User: A histidine on a strand of an ATP-dependent protease from Acidobacteriota marks the site I want a nanobody to recognise.

The target, possibly a single domain of the protein, is: MTDGTVSLPLFPLPGVVLLPETLLPLHVFEPRYREMLADALLGSRRIGMQTIDPEAPAGSADQPRLLPLGCAGRIVEHEPLEDGRSNIVLRGEYRYRIEEELPAGRAYRVARVRPLPVSPLPEGPPPRPGRRELRRLLAREIERLALSVGRPAAARLPTSLGDEGLVNEAACRLGLSPDEKYELLAMDRLDERYGRVREHVRGLQRRLDFLAPYRREGVDPSRN

The starting nanobody is: QVQLQESGGGLVQTGGSLRLSCKASGRTSIIVQMAWSRQAPGKQREFVASIEYYGGGAYYSGSVKGRFTVSRDNAKETVYLQMNDLKPEDSAVYYCAASKFYGGPEYIEYYDYWGRGTQVTVSS

Folding the sequences together gives this model.
Amino acid sequence: MTDGTVSLPLFPLPGVVLLPETLLPLHVFEPRYREMLADALLGSRRIGMQTIDPEAPAGSADQPRLLPLGCAGRIVEHEPLEDGRSNIVLRGEYRYRIEEELPAGRAYRVARVRPLPVSPLPEGPPPRPGRRELRRLLAREIERLALSVGRPAAARLPTSLGDEGLVNEAACRLGLSPDEKYELLAMDRLDERYGRVREHVRGLQRRLDFLAPYRREGVDPSRN
Amino acid sequence: QVQLQESGGGLVQTGGSLRLSCKASGRTSIIVQMAWSRQAPGKQREFVASIEYYGGGAYYSGSVKGRFTVSRDNAKETVYLQMNDLKPEDSAVYYCAASKFYGGPEYIEYYDYWGRGTQVTVSS
Repeated sequence: MTDGTVSLPLFPLPGVVLLPETLLPLHVFEPRYREMLADALLGSRRIGMQTIDPEAPAGSADQPRLLPLGCAGRIVEHEPLEDGRSNIVLRGEYRYRIEEELPAGRAYRVARVRPLPVSPLPEGPPPRPGRRELRRLLAREIERLALSVGRPAAARLPTSLGDEGLVNEAACRLGLSPDEKYELLAMDRLDERYGRVREHVRGLQRRLDFLAPYRREGVDPSRN
Repeated sequence: QVQLQESGGGLVQTGGSLRLSCKASGRTSIIVQMAWSRQAPGKQREFVASIEYYGGGAYYSGSVKGRFTVSRDNAKETVYLQMNDLKPEDSAVYYCAASKFYGGPEYIEYYDYWGRGTQVTVSS
């Protein structure tokens, strides 16, 4: 494609936001989305995840209005079920903006989309934290929070993730709301995205520290 | 494997309130959605409310919207259903459910794990 756009089948769901480099497990059961899945498996293996506009008029249930941003996901797992349904896992690849929905020739929607750019983390110098520092701070802050709430090591972020994947995975594990994840989807600058997620982590940590002074498990009375 | 245990059911007068709890245990890291459903005697099980397990996005049936609120306490692995302005037609066994997969949250027949239920009875 010479104009920088890509055609994608769209999978609209209420309250679901896919972020690049994260995994999204999906159950596919509606006939139109079974058709979409079959076509994608024979072709590019890509699906555009879209969020249904929460302000959409009630009378548009078959063709609800969509928010303009989405995320392309690659089908990385496919488990067909006995009755024609499927379970799949998408891996997010890139954020995009819908440019044009294409004419309906199928039961599912198709759009021409434009991939959104990613502005990399800064390298430094001080006083602004660079890439290495931002990654370290985020990972440490999440681990501290997880320990504070008694969550197992499953809250630890995979060390193999790239810069975008790390912050996006953090957002998923911290339980950011769909609206908050959609705001991240709109952020081209990774330093801004890191700042937003880190602010969220530190806010949660402050709330826990303030409200639960004796819930900290680090004190061992038997050693004194 | 995931186990779900509901609590908080009981007898309440019309207009009253109850809060149901659903404690999840086991491999809870695989859960992406939780829901409440209910079944009155002689009726089909029906969707009540759902919540995205980590993100807290909520969805309600039309019959309970504005009266019921679903929420989650991340630290306790517990989902709540706050039921206000209860009516006799809200009387039912309430079930907690959880799913490993995103899909239409109201399609309760596709949820993977189910609790044993808790009885709610609303008297006049």

How do they meet?

Advisor: The histidine is target H27, numbering each chain sequentially rather than by an antibody scheme. The binder's CDR3 lays aromatic side chains around it, while CDR2 and the framework form salt bridges with target K181 and R151. All structures and outcomes here are computed predictions about the interface, not measurements. Each candidate is built on the parent, the best design so far.

User: Binder Y54, in CDR2, only grazes target C172, R173, G175 and L176. What does Y54→N do?

Advisor: It is predicted to improve binding, and this candidate becomes the parent. The asparagine hydrogen-bonds to target R151, so a small polar group probably serves better here than a loosely placed ring.

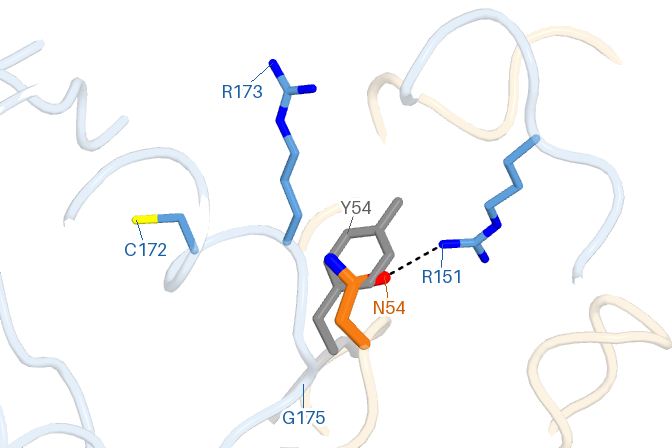
Y54→N beside target R151, C172, R173 and G175, with the old side chain gray, the new one orange and target residues blue. The close-ups each come from a single predicted structure, whose polar contacts are dashed; the text goes by what most predictions agree on, which may be fewer bonds.

User: And K100→F in CDR3, where the lysine just brushes target P25?

Advisor: That mutation is predicted to impair binding severely, so K100 stays. No reliable pose emerges, and the lysine's slight contact does not explain why.

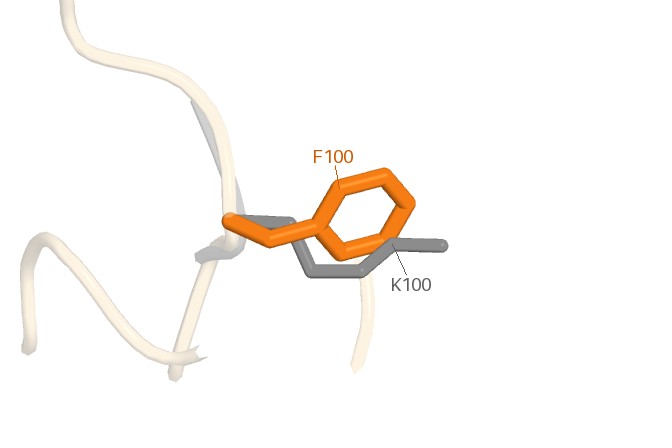
K100→F, with no target residue near enough to draw.

User: G55 in CDR2 makes faint contact with target G175. What about G55→D?

Advisor: Binding is predicted to be greatly impaired, with no dependable placement of the binder. The position may need glycine's small size or backbone freedom.

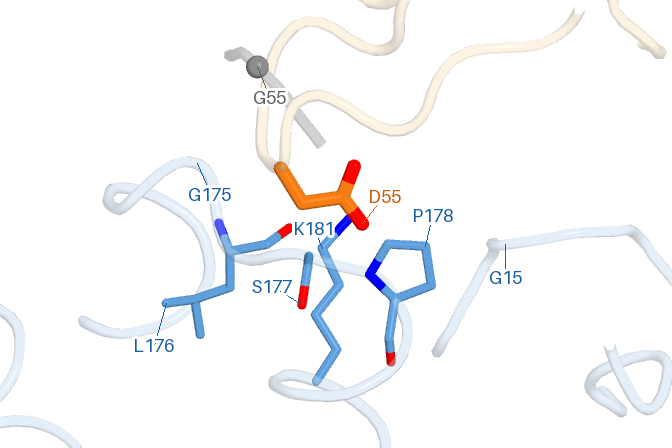
G55→D laid onto the parent's pose, near target G175, L176, S177 and P178.

User: Y107 in CDR3 rests against target F29. How does Y107→D fare?

Advisor: It is predicted to impair binding sharply. The aspartate hydrogen-bonds to target H27 and forms a salt bridge with target R85, but the pose shifts. Binder E52 loses its salt bridge to target K181, and binder Y110 leaves F29. The new polar contacts apparently cannot repay those losses and the missing ring.

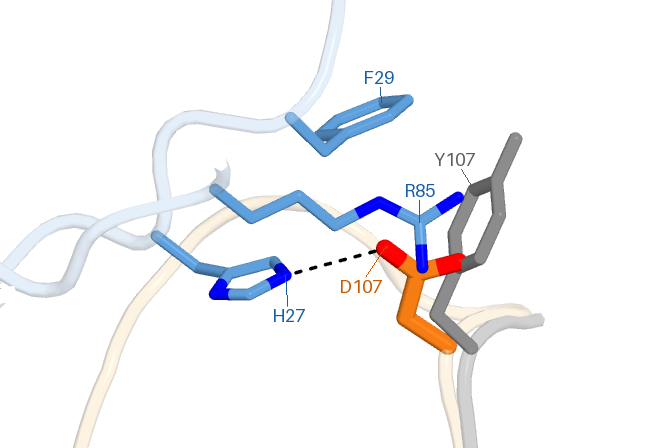
Y107→D with target H27, F29 and R85, the parent laid onto the new pose.

User: Y102 in CDR3 lies against target V16, L24 and P25, with backbone-to-backbone hydrogen bonds to P25 and H27. What happens with Y102→N?

Advisor: A large impairment of binding is predicted, and the pose becomes uncertain. Asparagine could make the same backbone bonds, which suggests that the ring's nonpolar contacts hold this segment against the target strand.

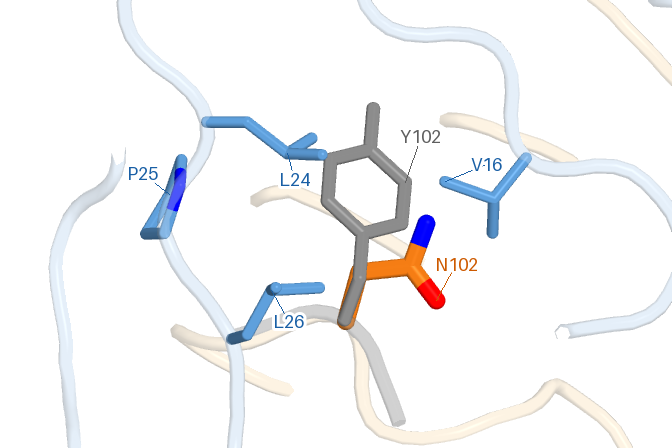
Y102→N among target V16, L24, P25 and L26.

User: Neighbouring F101 touches target P25, L26, H27 and N87, while K100 skims P25. What of K100→F/F101→G?

Advisor: Together they are predicted to impair binding heavily, leaving no trustworthy pose. K100→F does that alone, so this candidate cannot tell us what F101 contributes.

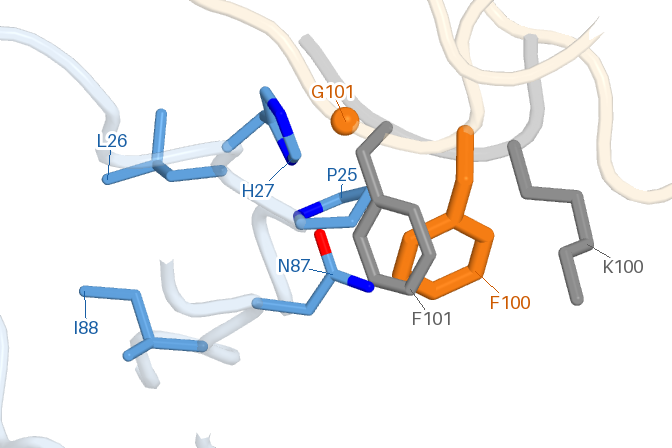
K100→F/F101→G near target P25, L26, H27 and N87.

User: E52 in CDR2 makes that salt bridge with target K181. What follows from E52→Y?

Advisor: This mutation is predicted to improve binding, and it joins N54 in the parent. The tyrosine hydrogen-bonds to the backbone of target P14 and covers G15 and V16, while binder P105 gains contact with P14. This uncharged target loop seems to suit a ring with a polar tip, enough to outweigh the salt bridge.

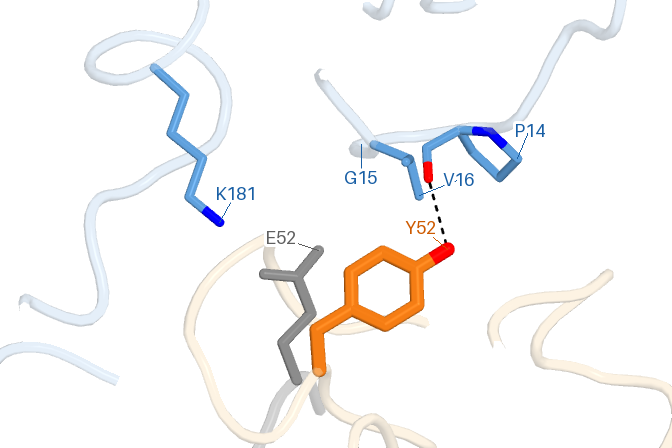
E52→Y with target P14, G15, V16 and K181.

User: G56 in CDR2 scarcely reaches target L176, S177 and P178. How about G56→Y?

Advisor: The change is predicted to impair binding. The ring meets target S177 and P178, but the binder shifts: its Y59 and P105 leave target P14, and its Y110 leaves target F29. The added bulk may displace more useful contacts.

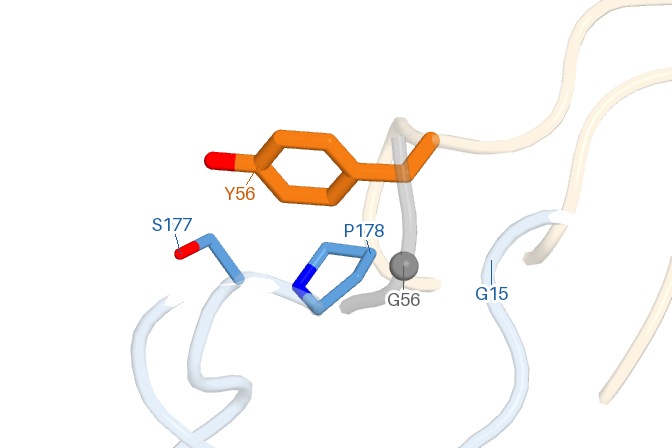
G56→Y beside target G15, S177 and P178.

User: What about F101→G alone, removing the ring from target P25, L26, H27 and N87?

Advisor: By itself it is predicted to impair binding drastically, and no convincing pose remains. The ring likely anchors CDR3 on the target strands, and glycine may also loosen the loop.

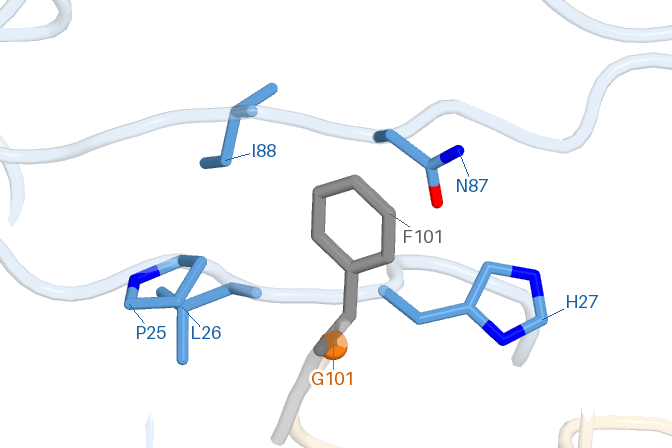
F101→G laid onto the parent's pose, by target P25, L26, H27 and N87.

User: Binder Y107 still sits on target F29. What does Y107→D do in the parent carrying Y52?

Advisor: Again it is predicted to impair binding, though less severely. The aspartate hardly reaches F29, consistent with a cost for losing contact between the two rings.

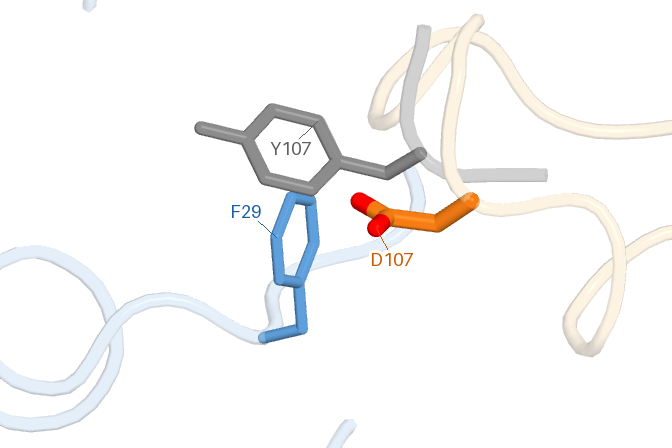
Y107→D next to target F29.

User: Back at binder G56, lightly touching target L176, S177 and P178, what does G56→T give?

Advisor: Threonine is predicted to impair binding strongly. It leans on target S177 and P178, and the contacts do not explain why it fares worse than tyrosine. Both results would fit a turn whose backbone shape favors glycine.

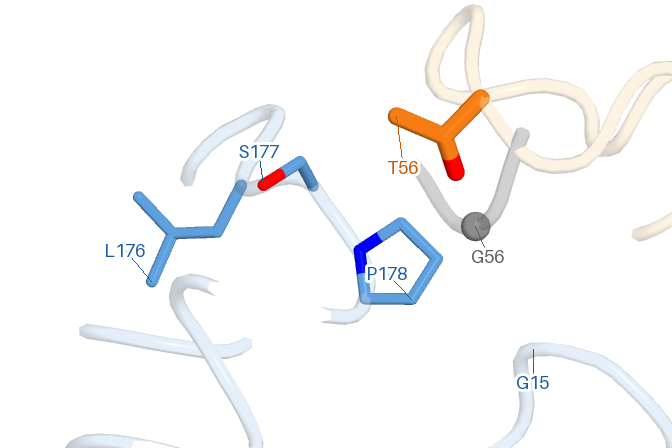
G56→T near target G15, L176, S177 and P178.

User: Binder G55 now grazes target G175 and L176, and D112 in CDR3 has no steady partner. What about G55→D/D112→Q?

Advisor: For this pair, binding is predicted to be badly impaired. D55 presses on target P178, while Q112 has no lasting contact. The pose moves, pulling binder Y59 and P105 off target P14, and Y110 off target F29. G55→D is the likelier cause, given its effect alone on an earlier parent.

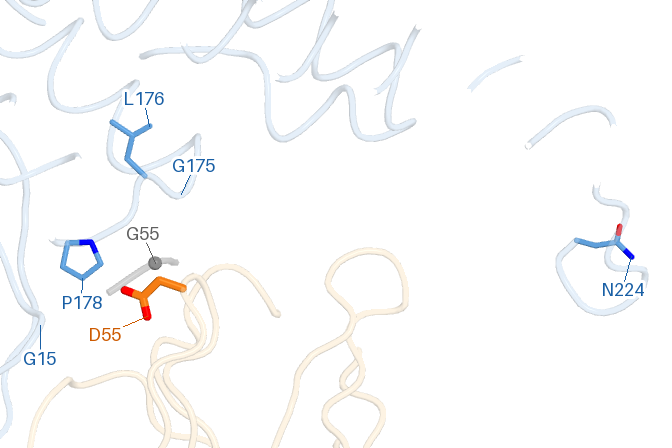
G55→D with target G15, G175, L176 and P178.

User: Y110 in CDR3 contacts target H27, F29 and R85, and D112 still lacks a partner. How does Y110→G/D112→Q do?

Advisor: The pair is predicted to improve binding, and both mutations enter the parent. G110 only brushes target H27 and R85, and Q112 stays unengaged. However, binder Y107 now reaches H27, and binder E109 gains a backbone hydrogen bond to R85. The loop may settle more favorably, though neither mutation can take the credit alone.

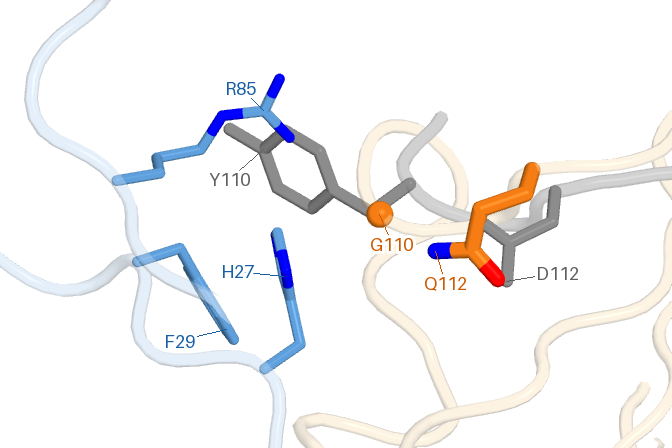
Y110→G/D112→Q with target H27, F29 and R85.

User: What if F101→L replaces the ring lying on target P25, L26, H27 and N87?

Advisor: Leucine is predicted to impair binding. It touches the same residues, but binder E109 loses its hydrogen bond to target R85. Considering glycine's larger penalty, nonpolar bulk seems to help, and a broad ring to help most.

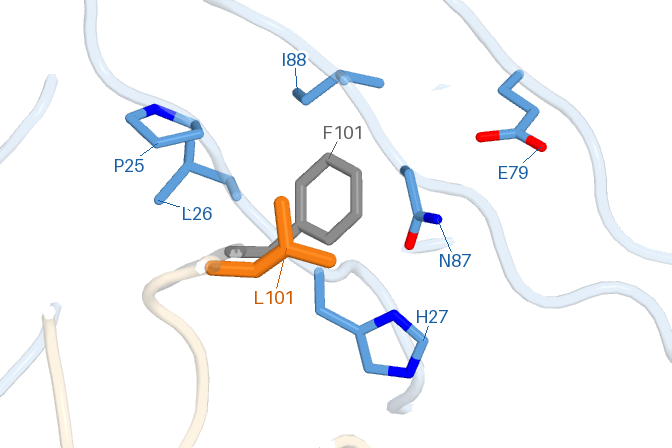
F101→L among target P25, L26, H27 and N87.

User: Binder Y107 now spans target H27 and F29. And Y107→M?

Advisor: The prediction is a severe impairment of binding. Methionine keeps F29 but loses H27, and binder Y52 parts from target V16. Like aspartate, this flexible nonpolar chain appears a poor substitute for a flat ring.

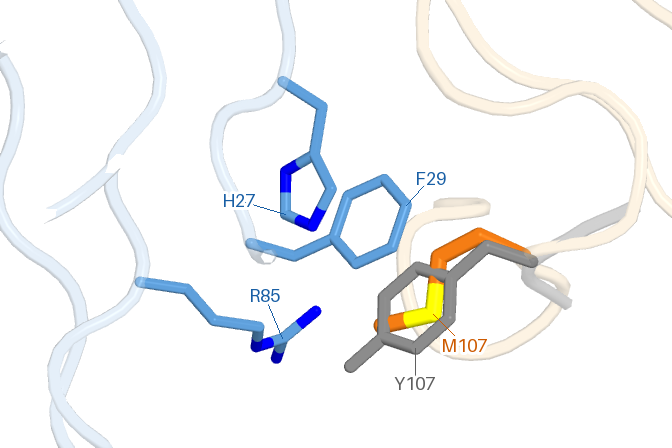
Y107→M beside target H27, F29 and R85.

User: What about F101→G/Y107→D, changing both the ring on target P25, L26, H27 and N87 and the ring on H27 and F29?

Advisor: This candidate is predicted to impair binding greatly, and it has no reliable pose. Each mutation is unfavorable alone in an earlier parent, so both may contribute.

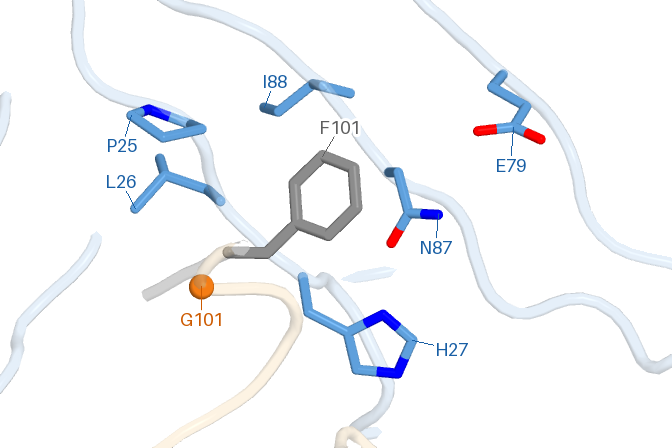
F101→G laid onto the parent's pose, near target P25, L26, H27 and N87.

User: Which design comes out best overall?

Advisor: The one carrying E52→Y/Y54→N/Y110→G/D112→Q. It is predicted to improve binding greatly over the start, with a confidently modelled interface.

Its sequence is: QVQLQESGGGLVQTGGSLRLSCKASGRTSIIVQMAWSRQAPGKQREFVASIYYNGGGAYYSGSVKGRFTVSRDNAKETVYLQMNDLKPEDSAVYYCAASKFYGGPEYIEGYQYWGRGTQVTVSS

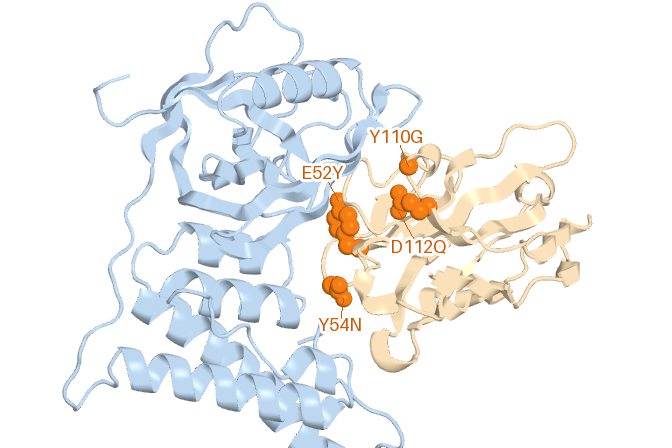
The whole final complex, with the target pale blue, the binder pale orange and side chains that differ from the start as orange spheres.

User: So what does this target want from a binder?

Advisor: The predictions favor aromatic CDR3 side chains around target H27: F101 against target P25 to H27 and N87, Y102 on V16, L24 and P25 with its backbone paired to the strand, and Y107 across H27 and F29. Binder Y52, Y59 and P105 cover the target loop at P14, while binder E109 and R72 hydrogen-bond to target R85 and S222, respectively.

They also favor a small polar residue at binder position 54, although its bond to target R151 is not among the final contacts, and G110 together with Q112. They disfavor removing the rings at binder positions 101, 102 and 107, replacing the glycines at 55 and 56, putting phenylalanine at 100, and gaining a local contact at the price of shifting the whole pose.